The target is a CBS domain-containing protein from unclassified Nitrospirota.

Target sequence: MVPVRKIMTKGVEKVDANMSVKDVAKIMKVKKIGSVLVEKDKDLIGIATETDIVRRLVADGNSPEGMQVKAIMSSPLLTVDIEKSVIDANDLMDKNHVRHLAVTEEGRIIGLVSCRDIMHPLYMEGEEW

Starting minibinder: SAMAEEAARMTVRDVKRAIAFLQKVIDYVRRQIAQARQDGAPEAEIQHLESQLRKVIAKKEFYQQVLREKLARGLTDEDN

Backbone model:
Amino acid sequence: MVPVRKIMTKGVEKVDANMSVKDVAKIMKVKKIGSVLVEKDKDLIGIATETDIVRRLVADGNSPEGMQVKAIMSSPLLTVDIEKSVIDANDLMDKNHVRHLAVTEEGRIIGLVSCRDIMHPLYMEGEEW
Amino acid sequence: SAMAEEAARMTVRDVKRAIAFLQKVIDYVRRQIAQARQDGAPEAEIQHLESQLRKVIAKKEFYQQVLREKLARGLTDEDN
Repeated sequence: MVPVRKIMTKGVEKVDANMSVKDVAKIMKVKKIGSVLVEKDKDLIGIATETDIVRRLVADGNSPEGMQVKAIMSSPLLTVDIEKSVIDANDLMDKNHVRHLAVTEEGRIIGLVSCRDIMHPLYMEGEEW
Repeated sequence: SAMAEEAARMTVRDVKRAIAFLQKVIDYVRRQIAQARQDGAPEAEIQHLESQLRKVIAKKEFYQQVLREKLARGLTDEDN
């Protein structure tokens, strides 16, 4: 089946877990990205998205200056090896009710795959499953 | 073919997983077609999506036949 390396997004932006949501939103704005990986003590521990910011900032009435990204991130950050199939990724996402997985190569996180990415039919043209 | 060779090495469980996943892709592409029609997309775009849908359906049918053949041989989830 198609491995996740063929459909993943490489080079995901990282932010410190103690960074304010305001500063994370600035990074998203400047770099025109909708998600970041959250790092604590050199470990990637979660993912934060624009959707997380909207829902958890607005719903809780919190200040973007006073809230750290770790408070609104999705955790733990689940991983899938780069050579695993999109079927393996789909099953892991379904089982754990997550929409993103970090992609690993030799234990290092090198990219991100989303449930939208694995449903996209273009990778099926000319690909052997 | 490479697809037939891979299928021969797959367990019954793996074949069932492939079928379930391909059904999700079919459902997703059908929603994309419905949305494109609602949005008034060009007919060429809709025909392209329908061509992709037919390819996914054919792939699911291939794995369904693989499953029938393995089950007819008495294989179970862990067997290939």

Every structure and outcome here comes from prediction, and none has been measured.

## Mutant 1

The binder's Ala2 grazes the target's Glu128, and its Val56 rests on the target's Met124. Is changing Ala2 to Asn and Val56 to Phe likely to hurt the interaction?

Result: Yes, the prediction is worse, so the starting design remains the current lead. Asn2 finds no stable partner, and Phe56 still meets Met124. These contacts leave the decline unexplained.

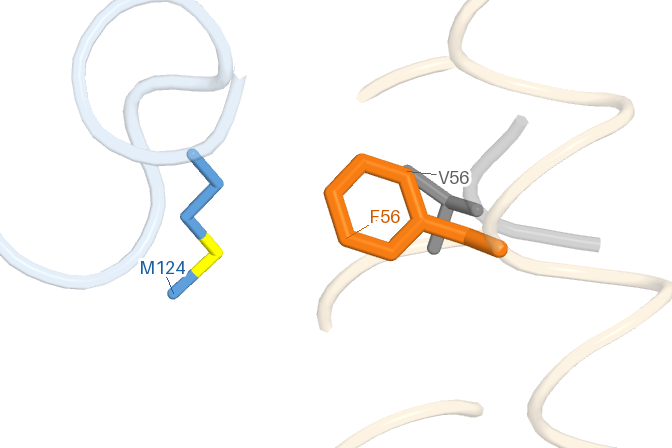
Val56 to Phe beside the target's Met124, with the old side chain gray, the new one orange and target residues blue. Throughout, dashed lines are the polar contacts of just the one model drawn; the description keeps to bonds found in a majority of the models.

## Mutant 2

The binder's Glu6 hydrogen-bonds to the target's Met1 backbone. Does Glu6 to Leu, with Val56 to Leu at the Met124 contact, reduce binding?

Result: Yes, predicted binding falls. Leu6 trades the hydrogen bond for contact with the target's Trp129, while Leu56 stays on Met124. Either edit could be responsible.

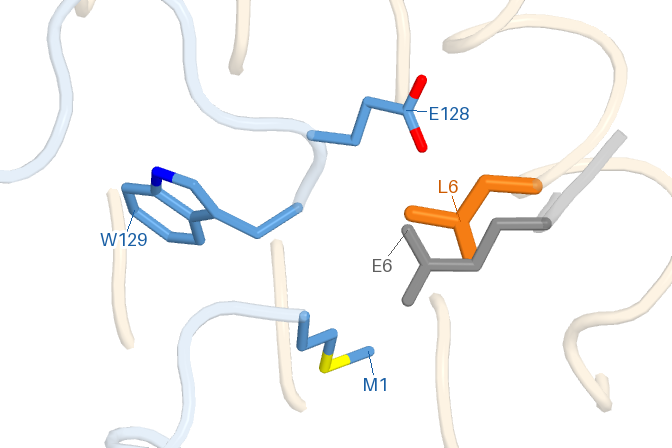
Glu6 to Leu, with the target's Met1, Glu128 and Trp129.

## Mutant 3

The binder's Gln52 lies against the target's Pro121. Would Gln52 to Glu make binding worse or better?

Result: Far worse, as modelled. Glu52 keeps that contact but puts a negative charge near the target's Glu125, so repulsion is the likely cause.

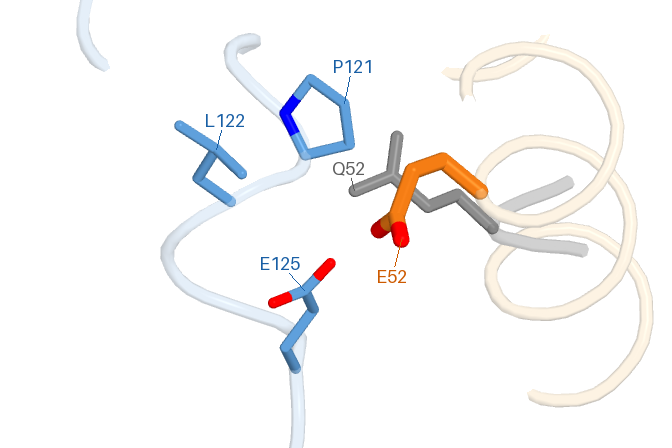
Gln52 to Glu, with the target's Pro121, Leu122 and Glu125.

## Mutant 4

Return to the binder positions beside the target's Glu128 and Met124. Is Ala2 to Asn, now with Val56 to Trp, likely to hurt?

Result: Yes, it is predicted to hurt. The binder shifts, and Trp56 leaves Met124 for the target's Leu122 and Trp129. Position 56 may have little spare room, although each larger residue has come with a second edit.

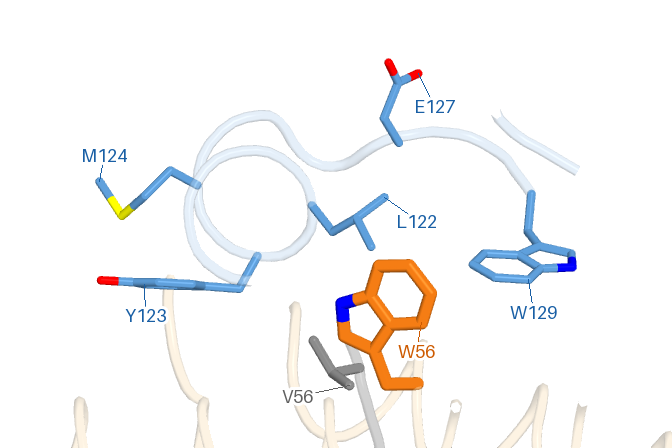
Val56 to Trp, with the target's Leu122, Met124 and Trp129.

## Mutant 5

Phe21, on the binder's second helix, nestles among the target's Val86, Ile87, Asn90, Ile118, Met119 and Trp129. Lys55, on the third, brushes the target's Glu125. Do Phe21 to Lys and Lys55 to Leu reduce binding?

Result: Yes, predicted binding drops sharply, and the binder cannot be placed reliably. A charge in that largely hydrophobic pocket is a plausible cause, though neither edit is isolated.

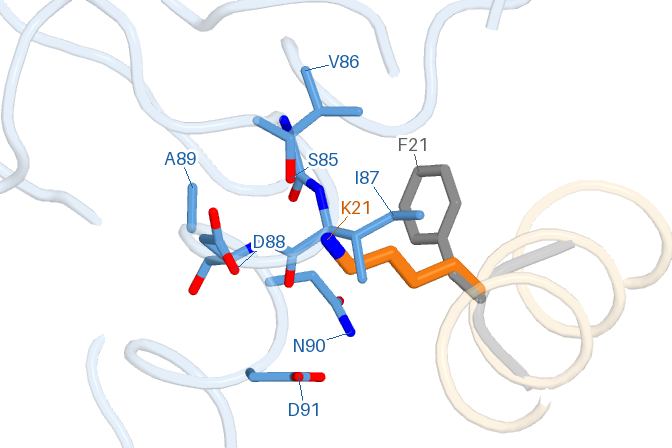
Phe21 to Lys, laid onto the earlier design's pose, with the target's Val86, Ile87 and Asn90.

## Mutant 6

In the same pocket, would the binder edit Phe21 to Ile alone be worse or better?

Result: Far worse in the prediction, with no dependable binding position. Hydrophobicity alone seems insufficient, and the pocket probably needs the reach and flat shape of the ring.

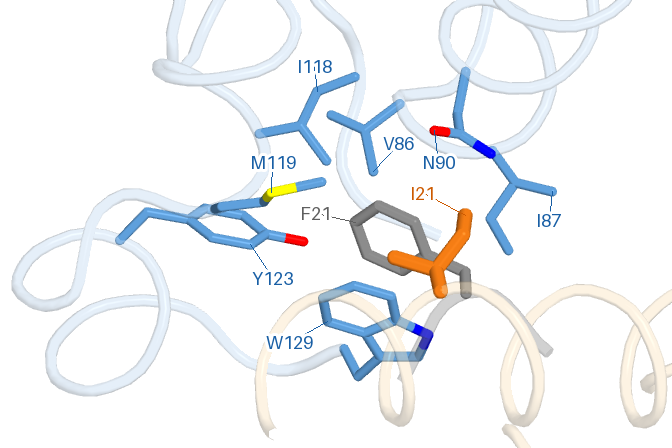
Phe21 to Ile, with the target's Val86, Ile87, Ile118 and Met119.

## Mutant 7

The binder's Val25 only skims the target's Met119 and Met124, and its Lys59 leans on the target's Trp129. Are Val25 to Gln and Lys59 to Phe likely to hurt?

Result: No, they are predicted to help, and this mutant becomes the current lead. Gln25 sits against Met119 and hydrogen-bonds to the target's Tyr123 and Ile118 backbone, while Phe59 covers Met124 and Trp129. Polar anchoring and broader hydrophobic contact may both contribute.

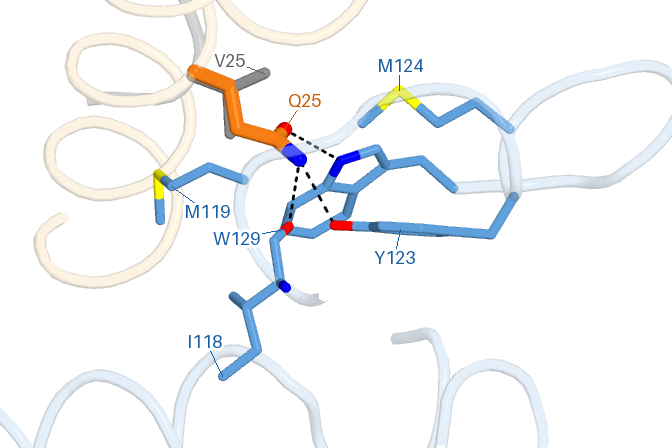
Val25 to Gln, with the target's Ile118, Met119 and Tyr123.

## Mutant 8

The binder's Lys55 hardly reaches the target's Glu125. Does Lys55 to Tyr reduce binding?

Result: No, predicted binding roughly holds, and the edit is not kept. Tyr55 settles against Glu125, but the added contact apparently brings little.

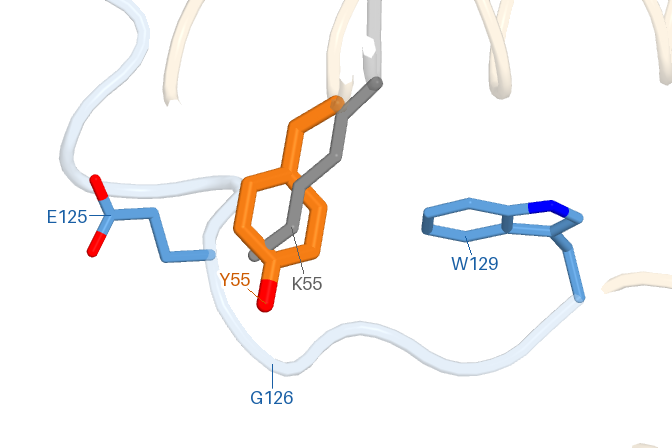
Lys55 to Tyr, with the target's Glu125, Gly126 and Trp129.

## Mutant 9

The binder's Gln25 hydrogen-bonds to the target's Ile118 and Tyr123. In the current lead, Gln52 both touches the target's Pro121 and hydrogen-bonds to its Glu125. Would Gln25 to Phe with Gln52 to Phe be worse or better?

Result: Much worse, as computed, and the binder's placement becomes uncertain. Neither ring can form those hydrogen bonds, and their bulk may crowd the interface.

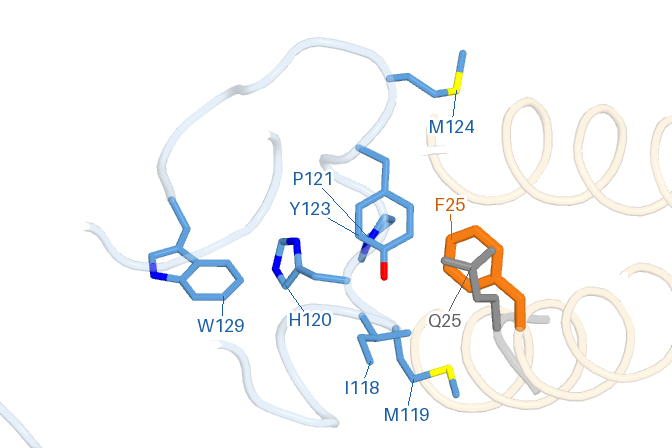
Gln25 to Phe, with the target's Ile118, Met119 and Tyr123.

## Mutant 10

Recall the hydrogen bond from the binder's Glu6 to the target's Met1 backbone. Is Glu6 to Thr likely to hurt?

Result: No, the modelled interaction stays about the same, and the current lead is unchanged. Thr6 makes no lasting contact, which suggests that this bond matters little.

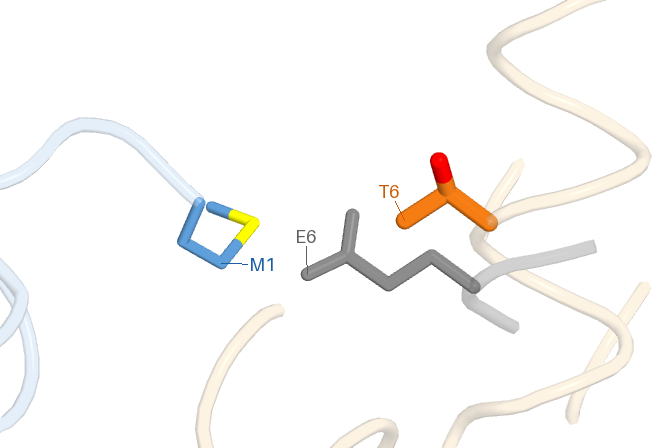
Glu6 to Thr, with the target's Met1.

## Mutant 11

The binder's Lys55 still just grazes the target's Glu125. Does Lys55 to Met reduce binding?

Result: No, predicted binding increases, and the edit joins the current lead. Met55 lies across the target's Pro121, Met124 and Glu125. Its flexible, uncharged chain probably benefits from hydrophobic surface that Lys and Tyr miss.

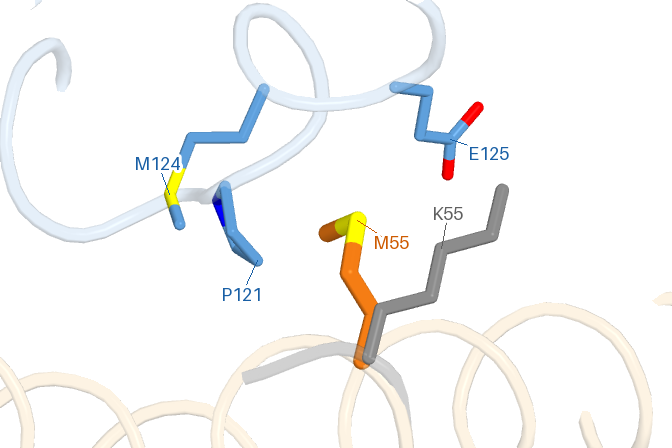
Lys55 to Met, with the target's Pro121, Met124 and Glu125.

## Mutant 12

The binder's Phe21 fills the pocket around the target's Val86 and Ile118, and its Tyr63 touches the target's Met1. Would Phe21 to Tyr with Tyr63 to Arg be worse or better?

Result: Far worse by prediction, with no trustworthy arrangement of the complex. The pocket may not accommodate an added hydroxyl, but Arg63 could also be to blame.

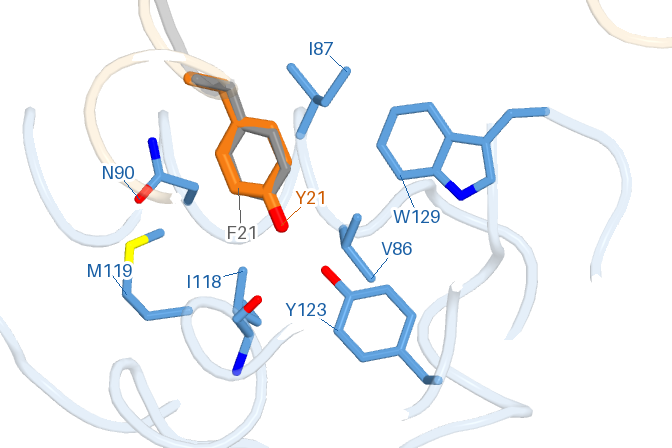
Phe21 to Tyr, laid onto the earlier design's pose, with the target's Val86, Asn90 and Ile118.

## Mutant 13

The binder's Gln25 bonds to the target's Ile118 and Tyr123, while its Met55 spans the target's Pro121, Met124 and Glu125. Are Gln25 to Val and Met55 to Ile likely to hurt?

Result: Yes, binding is expected to weaken. Val25 contacts the target's Met119, Pro121 and Met124 without hydrogen bonds, and Ile55 retains only Glu125. Both losses plausibly matter.

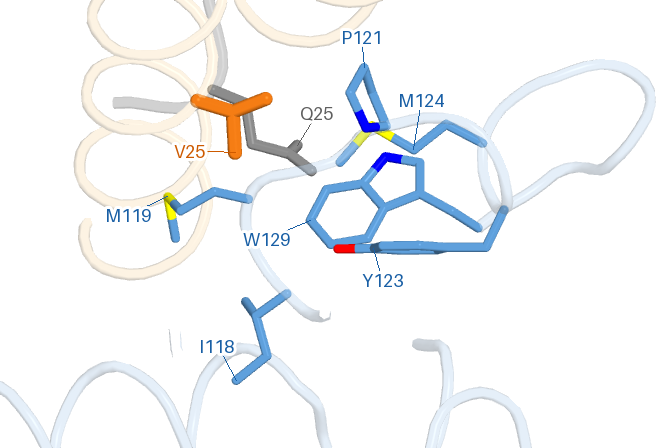
Gln25 to Val, with the target's Met119, Pro121 and Met124.

## Mutant 14

Consider the bond from the binder's Gln25 to the target's Ile118 backbone. Does Gln25 to Glu, a residue of similar shape, reduce binding?

Result: Yes, predicted binding falls steeply, and no reliable complex emerges. Charged Glu cannot donate a hydrogen bond to a backbone carbonyl as Gln can, and burying its charge is probably costly.

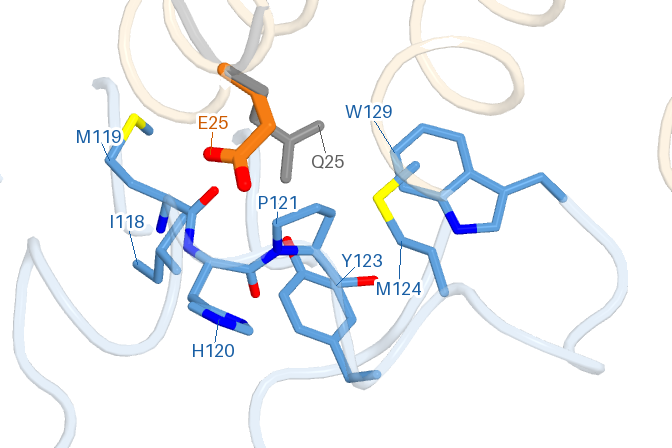
Gln25 to Glu, laid onto the earlier design's pose, with the target's Ile118 and Tyr123.

## Mutant 15

The binder's Ala18 scarcely meets the target's Ile87, and its Gln25 holds the target's Ile118 and Tyr123. Would Ala18 to Leu with Gln25 to Ile be worse or better?

Result: Worse, as modelled. Leu18 reaches the target's Ile87 and Trp129, and Ile25 its Met119, Pro121 and Met124, while the binder's Phe21 loses touch with Met119. The new packing may not repay the lost hydrogen bonds.

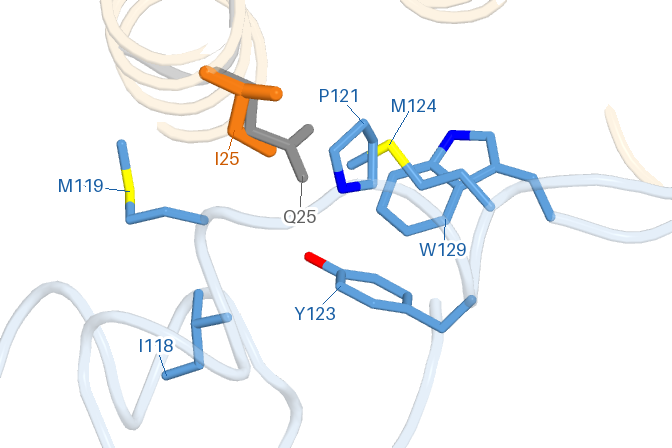
Gln25 to Ile, with the target's Met119, Pro121 and Met124.

## Mutant 16

The binder's Ala18 again skims the target's Ile87, while its Gln52 touches the target's Pro121 and bonds to Glu125. Are Ala18 to Val and Gln52 to Met likely to hurt?

Result: No, the prediction improves, and both edits enter the current lead. Val18 contacts the target's Met1, Ile87 and Trp129, and Met52 its His120, Pro121, Leu122 and Glu125. Wider packing probably outweighs the lost hydrogen bond, though neither edit can be credited alone.

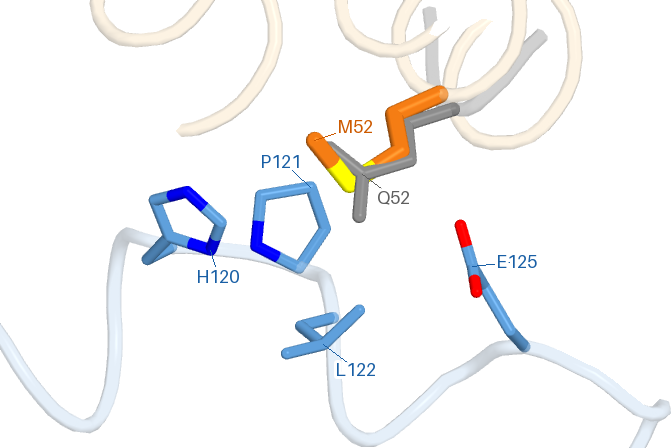
Gln52 to Met, with the target's His120, Pro121, Leu122 and Glu125.

## What the target wants

The best design overall is mutant 16, predicted to bind far better than the start. It carries Ala18 to Val, Val25 to Gln, Gln52 to Met, Lys55 to Met and Lys59 to Phe.

Final sequence: SAMAEEAARMTVRDVKRVIAFLQKQIDYVRRQIAQARQDGAPEAEIQHLESMLRMVIAFKEFYQQVLREKLARGLTDEDN

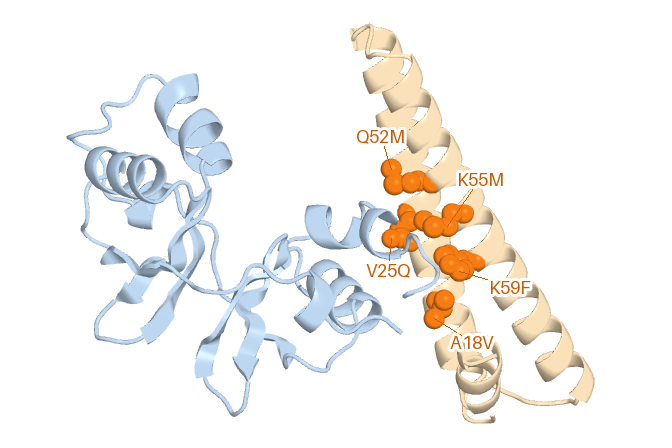
The final complex, with the target pale blue, the binder pale orange and side chains that differ from the start as orange spheres.

On the binder's second helix, the predictions favor Phe21 in the hydrophobic pocket and a neutral amide, Gln25, bonding to the target's Tyr123 and Ile118 backbone. Nearby, the binder's Arg17 forms salt bridges with the target's Asp88 and Asp91, and its Lys24 with the target's Asp94, although no edit tests them.

Around this center, the favored designs put hydrophobic side chains on the target's stretch from His120 to Trp129: Val18, Met52, Met55 and Phe59. Of these, only Met55 shows its benefit in isolation.

The predictions argue against replacing the binder's Phe21 or Gln25, even with similar residues, and against a negative charge at position 52, beside the target's Glu125. More tentatively, they favor keeping the binder's Val56 over anything larger.